Student: How does a small helical binder hold a surface where oily side chains, exposed backbone and charges of both signs lie side by side? That is the problem posed by this site on 1,4-dihydroxy-6-naphtoate synthase from Verrucomicrobiota.

The target sequence is: MKFAITPCPNDTFSYGALVSGRIKSDFEFEFLDIEELNLAAESGKYPLTKLSFPAYLKNAARYELMDAGAALGLGTGPVLVVRKGEKFDPSKPVLVPGMNTTAAMLLKFYAGAGLDLRPAHFRGISSAVARGEADAGVLIHEGRFVFSGEGLELAADLGGFWTERTRLPVPLGCICVRRDCARLRESAESLIRESISAAFADPDSVMGFVREKAQHLDGGVLRKHIYAFVNDYSMDISRIRGELLDGLARCAL

The starting minibinder, 64 residues long, is: GPAANLKRFIDWLVEDGDEEDLEEIVSQFKFWLSRGMSDREIREVLRYFKRRNPELYRLLRALL

In silico complex, binder last:
């Protein structure tokens, strides 16, 4: 069974024990960028897939939200950046890592729906802003931890703004099962929880794989990414699921 | 729960942590407080961090 995830440190940490076969499963993992996964959901390409929460909402007729494997930020998430000494100008284009991402949703929540959003590959956004190809961009993944060294400064903490306004964790990513495979949901949730627990019990058992998939990042950035986005909600969102979906529905207008 | 998650994070910090890692711990602690962290959990976190990192302990105390 195909299980599509990202190569980002929070996913490779969480699923490393399943990928290596230390925990036996019938999963065949594929690694794609988050917006590629979001677009693939529109055709139901993968029976198990990571999605941004807004992409799940768009595809809820095809996909069931799982209670295990979520990436919820605890006040931490995407950041809006500009060049040092400049101010955010909402009348100009803003680079986002994909139109279906939580990053795009949170930018609209912060600054309104009338923005000129331009999709770009998430790794290219910081350099494009630094070079003057755009005046502002939203950084995700590792970019939020390193942008100050690239001549950029924070214009808005979009994750923080969401949590202050909603009192909810930042709804970054989730794991979904295609509804024609939904009878496998409980067994998949159990394997996901076992894999995350194994990674926390012995991080060194998975960190080789984490580094392999993120060779451009130093160990401090890898650790920051993992602890920002792998937490108790990665084990189970059932207690907040209703609140979270209600908040998303109101804010995703 | 919240106490266990924060302890695991600080245990990794002990080897190679920096000030930005402390800011992430403070952010997560603020979040858990907003969600109703119990008095027992608060005491457990504070006791653990007082031994490990007095600066972090003072920052967390200031939030209470």
């Amino acid at each position: 069974m195909k299980f599509a995830i990202t190569p980002c440190p929070n996913d490779t940490f969480s699923y490393g024990a399943l990928v290596s076969g230390r925990i036996k499963s019938d999963f065949e993992f594929e690694f794609l960028d988050i917006e590629e996964l979001n677009l693939a959901a529109e055709s139901g390409k993968y029976p198990l897939t990571k999605l941004s929460f807004p992409a799940y909402l768009k595809n809820a007729a095809r996909y069931e939200l799982m209670d295990a494997g979520a990436a919820l930020g605890l006040g931490t998430g995407p950041v809006l950046v500009v060049r040092k000494g400049e101010k955010f100008d909402p009348s100009k284009p803003v680079l986002v890592p994909g139109m279906n991402t939580t990053a795009a949703m949170l930018l609209k929540f912060y600054a309104g729906a009338g923005l000129d959003l331009r999709p770009a590959h998430f790794r290219g956004i910081s350099s494009a802003v630094a070079r003057g190809e755009a005046d502002a961009g939203v950084l995700i993944h590792e970019g939020r931890f390193v942008f100050s060294g690239e001549g950029l400064e924070l214009a808005a903490d979009l994750g923080g703004f969401w949590t202050e306004r909603t009192r909810l964790p930042v709804p970054l990513g989730c794991i979904c099962v295609r509804r024609d495979c939904a009878r496998l949901r409980e067994s998949a949730e159990s394997l996901i929880r076992e894999s995350i627990s194994a990674a926390f019990a012995d991080p060194d058992s998975v960190m080789g794989f984490v580094r392999e998939k993120a060779q451009h990042l130093d160990g401090g950035v890898l650790r920051k990414h993992i602890y920002a986005f792998v937490n108790d909600y990665s084990m189970d969102i059932s207690r907040i699921r209703g609140e979270l979906l209600d908040g998303l529905a109101r804010c995703a207008l | 729960g919240p106490a266990a998650n924060l302890k695991r994070f600080i245990d990794w910090l002990v080897e190679d942590g920096d000030e930005e890692d402390l800011e992430e711990i403070v952010s997560q602690f603020k979040f858990w407080l907003s969600r109703g962290m119990s008095d027992r959990e608060i005491r457990e976190v504070l006791r653990y961090f007082k031994r490990r990192n007095p600066e972090l302990y003072r920052l967390l105390r200031a939030l209470l």

Tutor: The structures here are computed, and so is every effect on binding; none is measured. The binder's first helix lays R8, F9 and W12 across a surface that includes target F200 and Y227. Its second helix runs from acidic residues near target K224, through F31 and W32 against target L74 and Y233, to R35 beside target E243. Each variant is built on the best design so far, the reference, and compared with it.

Student: Is S27R, in the second helix, an upgrade over the starting design?

Tutor: Yes, it's a predicted upgrade, and R27 is carried forward. Serine hydrogen-bonds to the backbone of target L74, whereas arginine lies against target G75 and hydrogen-bonds to T76. Its longer reach may suit this loop better. Binder E20 also gains contact with target K224.

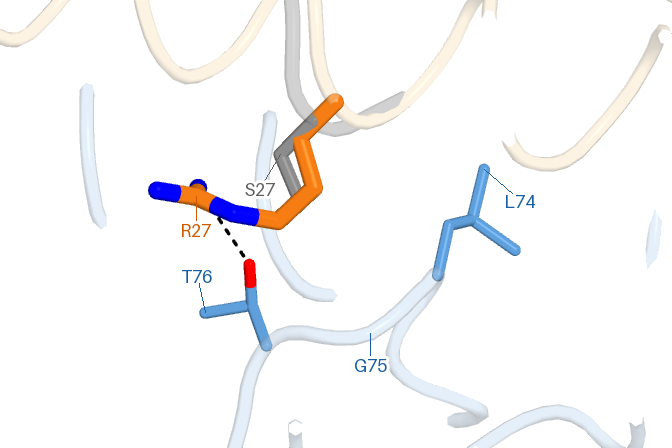
S27R is shown with the old side chain in gray, the new one in orange, and target L74, G75 and T76 in blue. In every panel, a dashed line is a polar contact in that particular model; a bond that most other predictions lack is treated as absent in the text.

Student: Is R35D, farther along that helix, a gain or a loss for binding?

Tutor: A large predicted loss, so R35 stays. Arginine hydrogen-bonds to the backbone of target R167 and forms a salt bridge with E243. Aspartate pairs with target R239 instead, but it cannot donate that hydrogen bond and probably repels E243. Binder E20 and D21 also lose interactions with target K224.

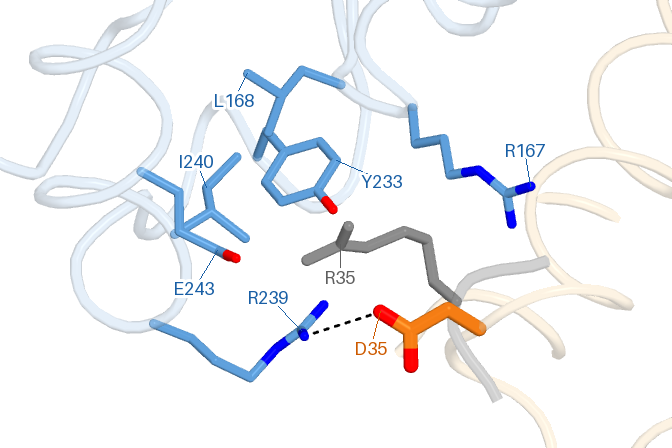
R35D is shown with target residues including R167, R239 and E243.

Student: Are G17T, in the loop after the first helix, and W32V, in the second helix, likely to strengthen binding together?

Tutor: No, they are predicted to weaken it greatly, and neither is kept. W32 rests against target L74, D232 and Y233, while valine makes no lasting contact. G17 only grazes target R223, and threonine finds no steady partner. Removing the large ring is a plausible cause, though replacing a flexible loop glycine could also matter.

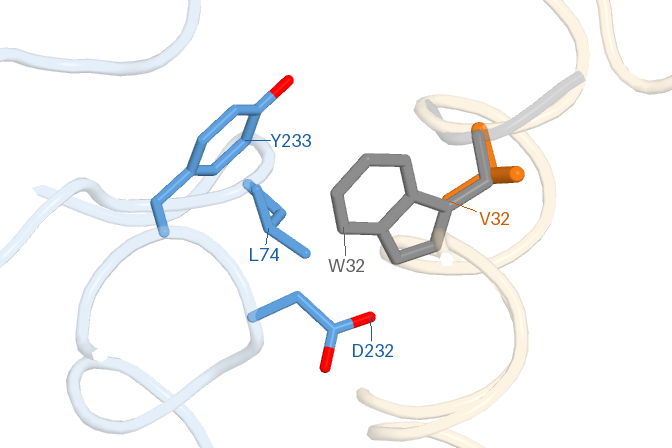
W32V is shown with target L74, D232 and Y233.

Student: Does F9Y in the first helix, with F31V in the second, leave the target bound more firmly?

Tutor: No, far less firmly in the prediction, so the reference stands. There, F9 touches target Y227, and F31 nestles among target L74, T163, L168, P169 and Y233. The variant cannot be placed reliably, so its contacts are unknown. Valine may be too small for that largely nonpolar patch, but its effect cannot be separated from the tyrosine's.

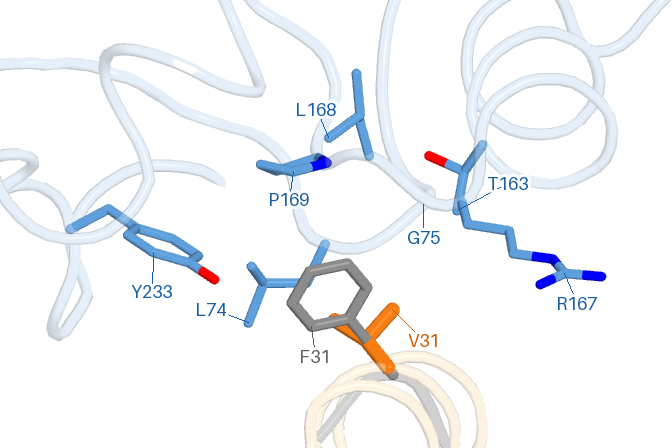
F31V is overlaid on the earlier design's pose, with target residues including L74, T163, P169 and Y233.

Student: What about R27N with F31V? Does binding come through intact?

Tutor: No, predicted binding weakens sharply, and both are dropped. Again the binder's placement is uncertain. Asparagine may not reach target G75 and T76 as arginine does, and valine lacks the ring that covers the nonpolar patch. Both variants containing F31V fare badly, which casts suspicion on it, although neither tests it alone.

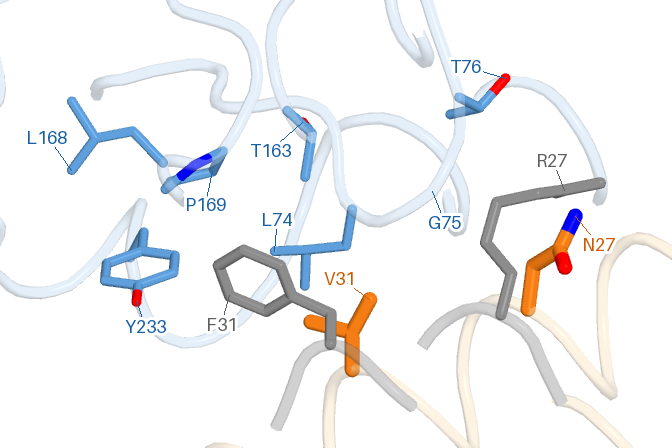
F31V and R27N are shown with target residues including L74, G75, T76 and Y233.

Student: Is the E24K variant, changed in the second helix, a stronger or weaker binder than the reference?

Tutor: Much weaker, as modelled, so E24 remains. Glutamate hydrogen-bonds to target T76 and sits against A228, while the lysine variant has no dependable binding arrangement. Lysine cannot accept a hydrogen bond, and its positive charge may be unwelcome along a stretch leading toward target K224.

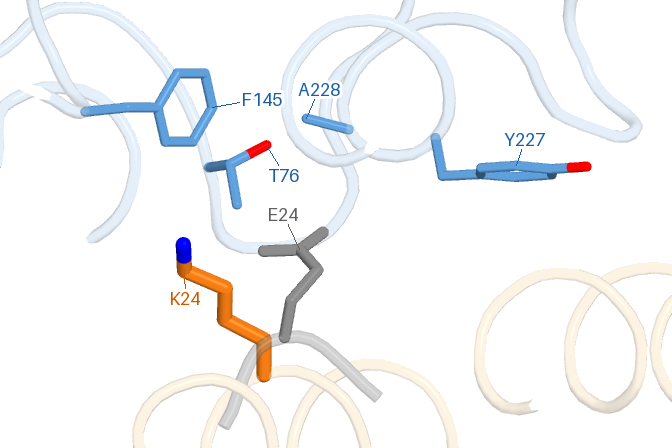
E24K is shown with target T76, F145, Y227 and A228.

Student: Is G1H, at the binder's amino terminus, an upgrade?

Tutor: No, it's a predicted sideways move, and G1 stays. Glycine brushes target D232, and histidine makes a backbone hydrogen bond to it. A bond at a chain end, which is often mobile, may add little.

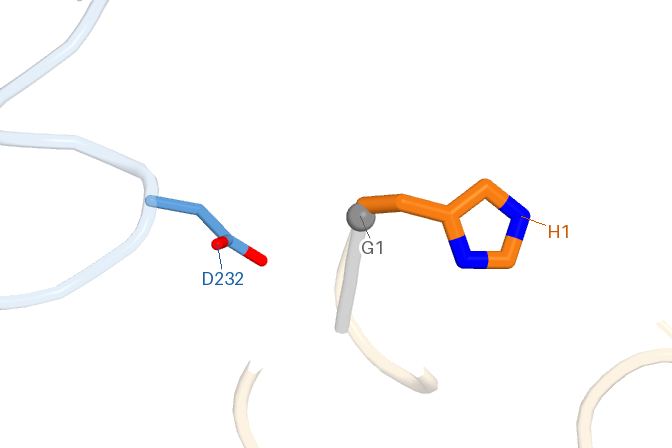
G1H is shown with target D232.

Student: Would you call D21Q, early in the second helix, a gain or a loss?

Tutor: A loss for predicted binding, so it is not kept. Aspartate forms salt bridges with target R223 and K224, whereas neutral glutamine holds no steady contact. The negative charge seems to be what suits this basic patch. A new hydrogen bond from binder N5 to the backbone of target D232 apparently does not compensate.

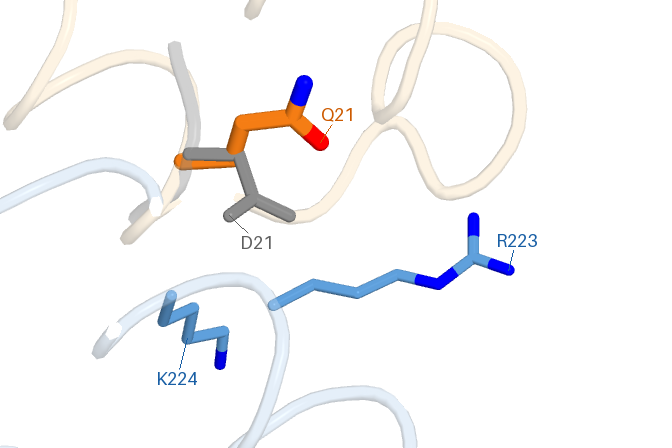
D21Q is shown with target R223 and K224.

Student: Is E24F likely to strengthen binding?

Tutor: No, it is expected to weaken it, and the reference is unchanged. Phenylalanine lies against target T76, Y227 and A228 but gives up the hydrogen bond to T76. Binder W12 also loses touch with target F13 and P203, while meeting K224. Taken with E24K, this suggests that position 24 prefers an acidic hydrogen-bond acceptor to extra nonpolar surface.

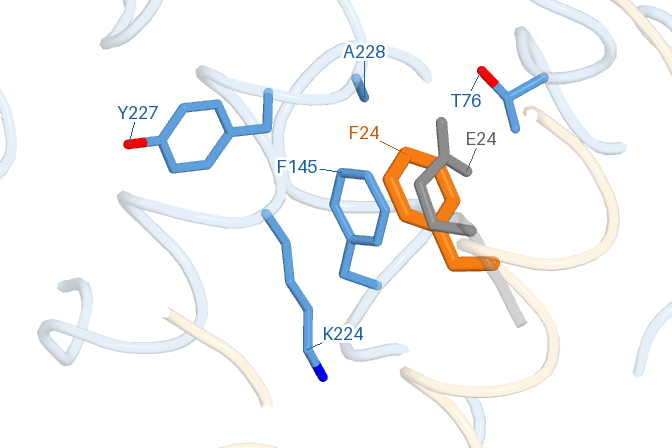
E24F is shown with target residues including T76, Y227 and A228.

Student: Does F9Q leave the target held more firmly than the reference does?

Tutor: Yes, more firmly by prediction, and Q9 joins the reference. Glutamine leans on target Y227 just as phenylalanine does. Binder P2 gains contact with target D232, while binder R8 loses a backbone hydrogen bond to target Y227 and binder W12 loses some packing. These contacts do not readily explain the improvement.

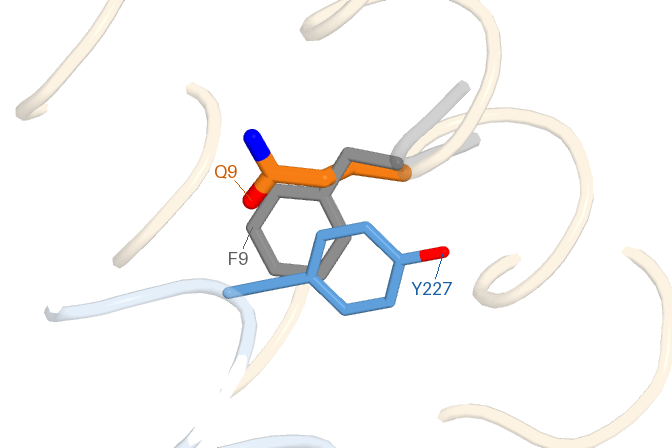
F9Q is shown with target Y227.

Student: Does binding stay intact with Q9S?

Tutor: No, computed binding weakens, so Q9 stays. Serine scarcely reaches target Y227, suggesting that polarity alone is not enough and the side chain needs length to meet the ring. The variant falls behind even though binder R8 gains a salt bridge with target D232.

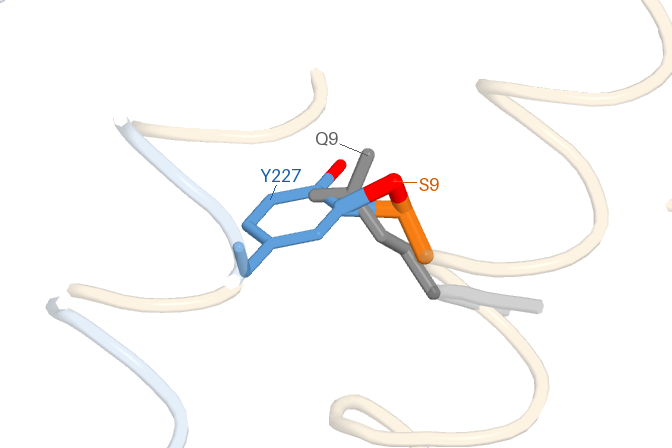
Q9S is shown with target Y227.

Student: Is the variant with W32Y and, in the fourth helix, L59R a stronger or weaker binder?

Tutor: Stronger, as predicted, and both are carried forward. Tyrosine keeps tryptophan's contacts with target L74 and D232, loses the one with Y233, and adds a hydrogen bond to D232. Binder N5 now touches target N231, and binder F31 touches target L168. A ring with a polar tip plausibly suits this mixed surface. Position 59 has no steady target contact before or after, but the mutations come together, so neither can take sole credit.

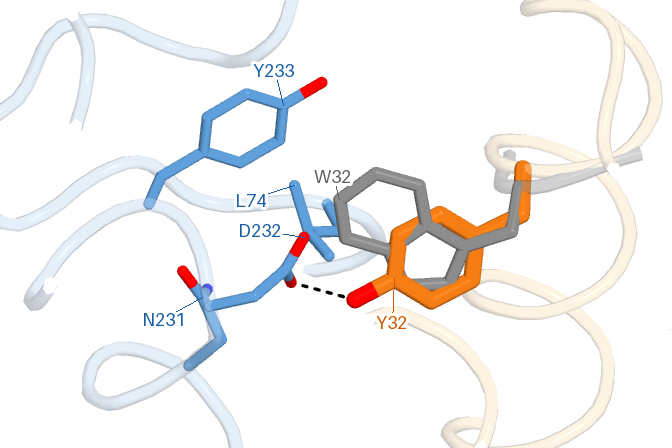
W32Y is shown with target L74, N231, D232 and Y233.

Student: Is K50R, in the third helix, an upgrade over this reference?

Tutor: No, it's a sideways move in the prediction, and K50 stays. Neither side chain engages the target steadily and the charge is the same, so there is little reason to expect a difference.

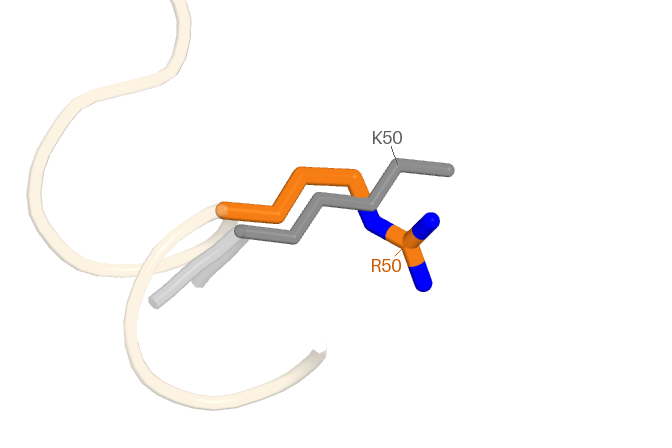
K50R is shown with no target residue near enough to draw.

Student: Is P2K, at the start of the first helix, a gain or a loss?

Tutor: Seemingly neither; the prediction is a wash, and P2 remains. Proline and lysine both only skim target D232. Lysine could in principle pair with that acid, but no salt bridge appears.

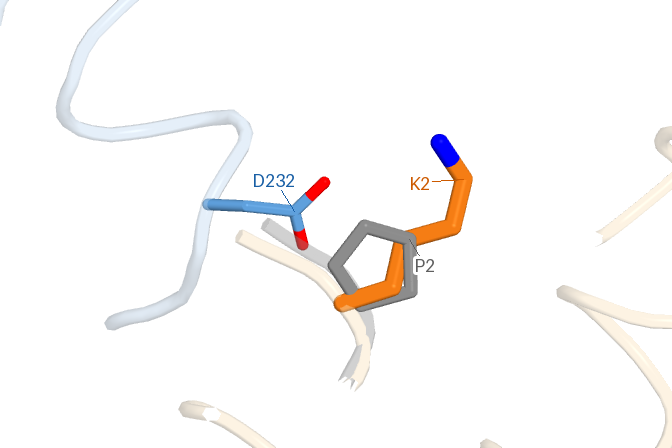
P2K is shown with target D232.

Student: Are R8A in the first helix and D18E in the following loop likely to strengthen binding?

Tutor: No, they are predicted to weaken it, and neither is kept. Alanine still touches target F200, while the longer acid at position 18 moves its salt bridge from target K224 to R223. Despite some new contacts from the first helix, binder D21 loses its salt bridge with target K224, and binder Y32 its hydrogen bond to target D232. Those losses may explain the result, but either mutation could be responsible.

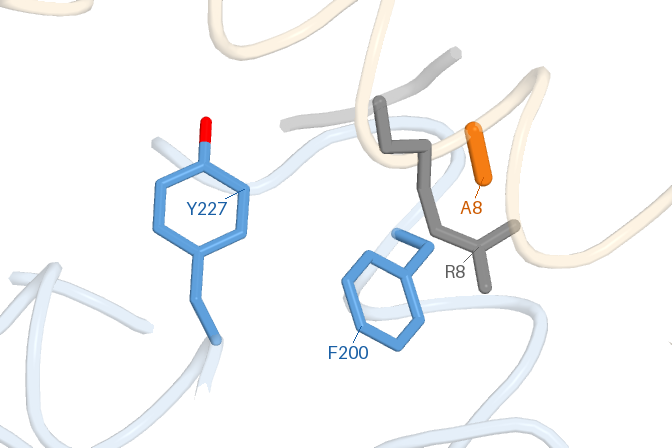
R8A is shown with target F200 and Y227.

Student: Which design comes out best overall?

Tutor: The one carrying F9Q, S27R, W32Y and L59R. It is predicted to bind far better than the start, and its interface is modelled with confidence.

Its sequence is: GPAANLKRQIDWLVEDGDEEDLEEIVRQFKFYLSRGMSDREIREVLRYFKRRNPELYRRLRALL

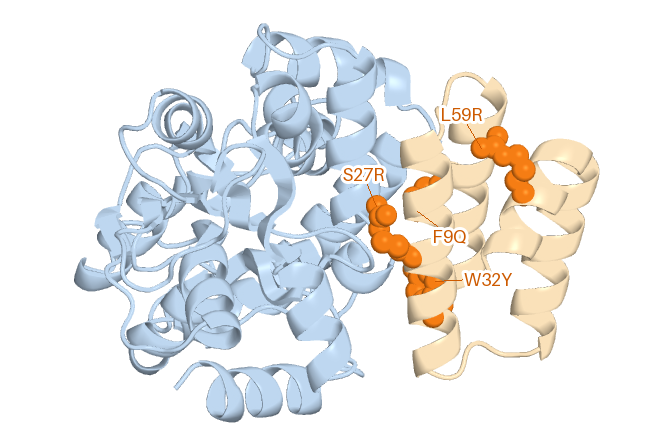
The whole final complex is shown with the target in pale blue, the binder in pale orange, and the side chains that differ from the start as orange spheres.

Student: So what does this target want from a binder?

Tutor: The predictions favor an aromatic center flanked by matched charges. In the center, binder F31 covers the patch around target L74, P169 and Y233, with Y32 offering a ring and a hydrogen bond to target D232, though the evidence for both comes from paired mutations. On one flank, acidic binder D18 and D21 meet target K224. On the other, binder R35 reaches target E243 and the backbone of R167.

Along the target's G75 and T76, they favor glutamate at binder position 24 and arginine at 27. Against target Y227, glutamine at binder position 9 does better than phenylalanine or serine. Binder W12 and Q28 also contact that tyrosine, but no variant tests them.

The predictions argue against reversing the charge at binder position 24 or 35, neutralizing 21, or placing phenylalanine at 24, and less conclusively against shrinking 31 or 32 to valine. The mutations at 1, 2 and 50, on the fringe of the interface or away from it, leave predicted binding about where it is.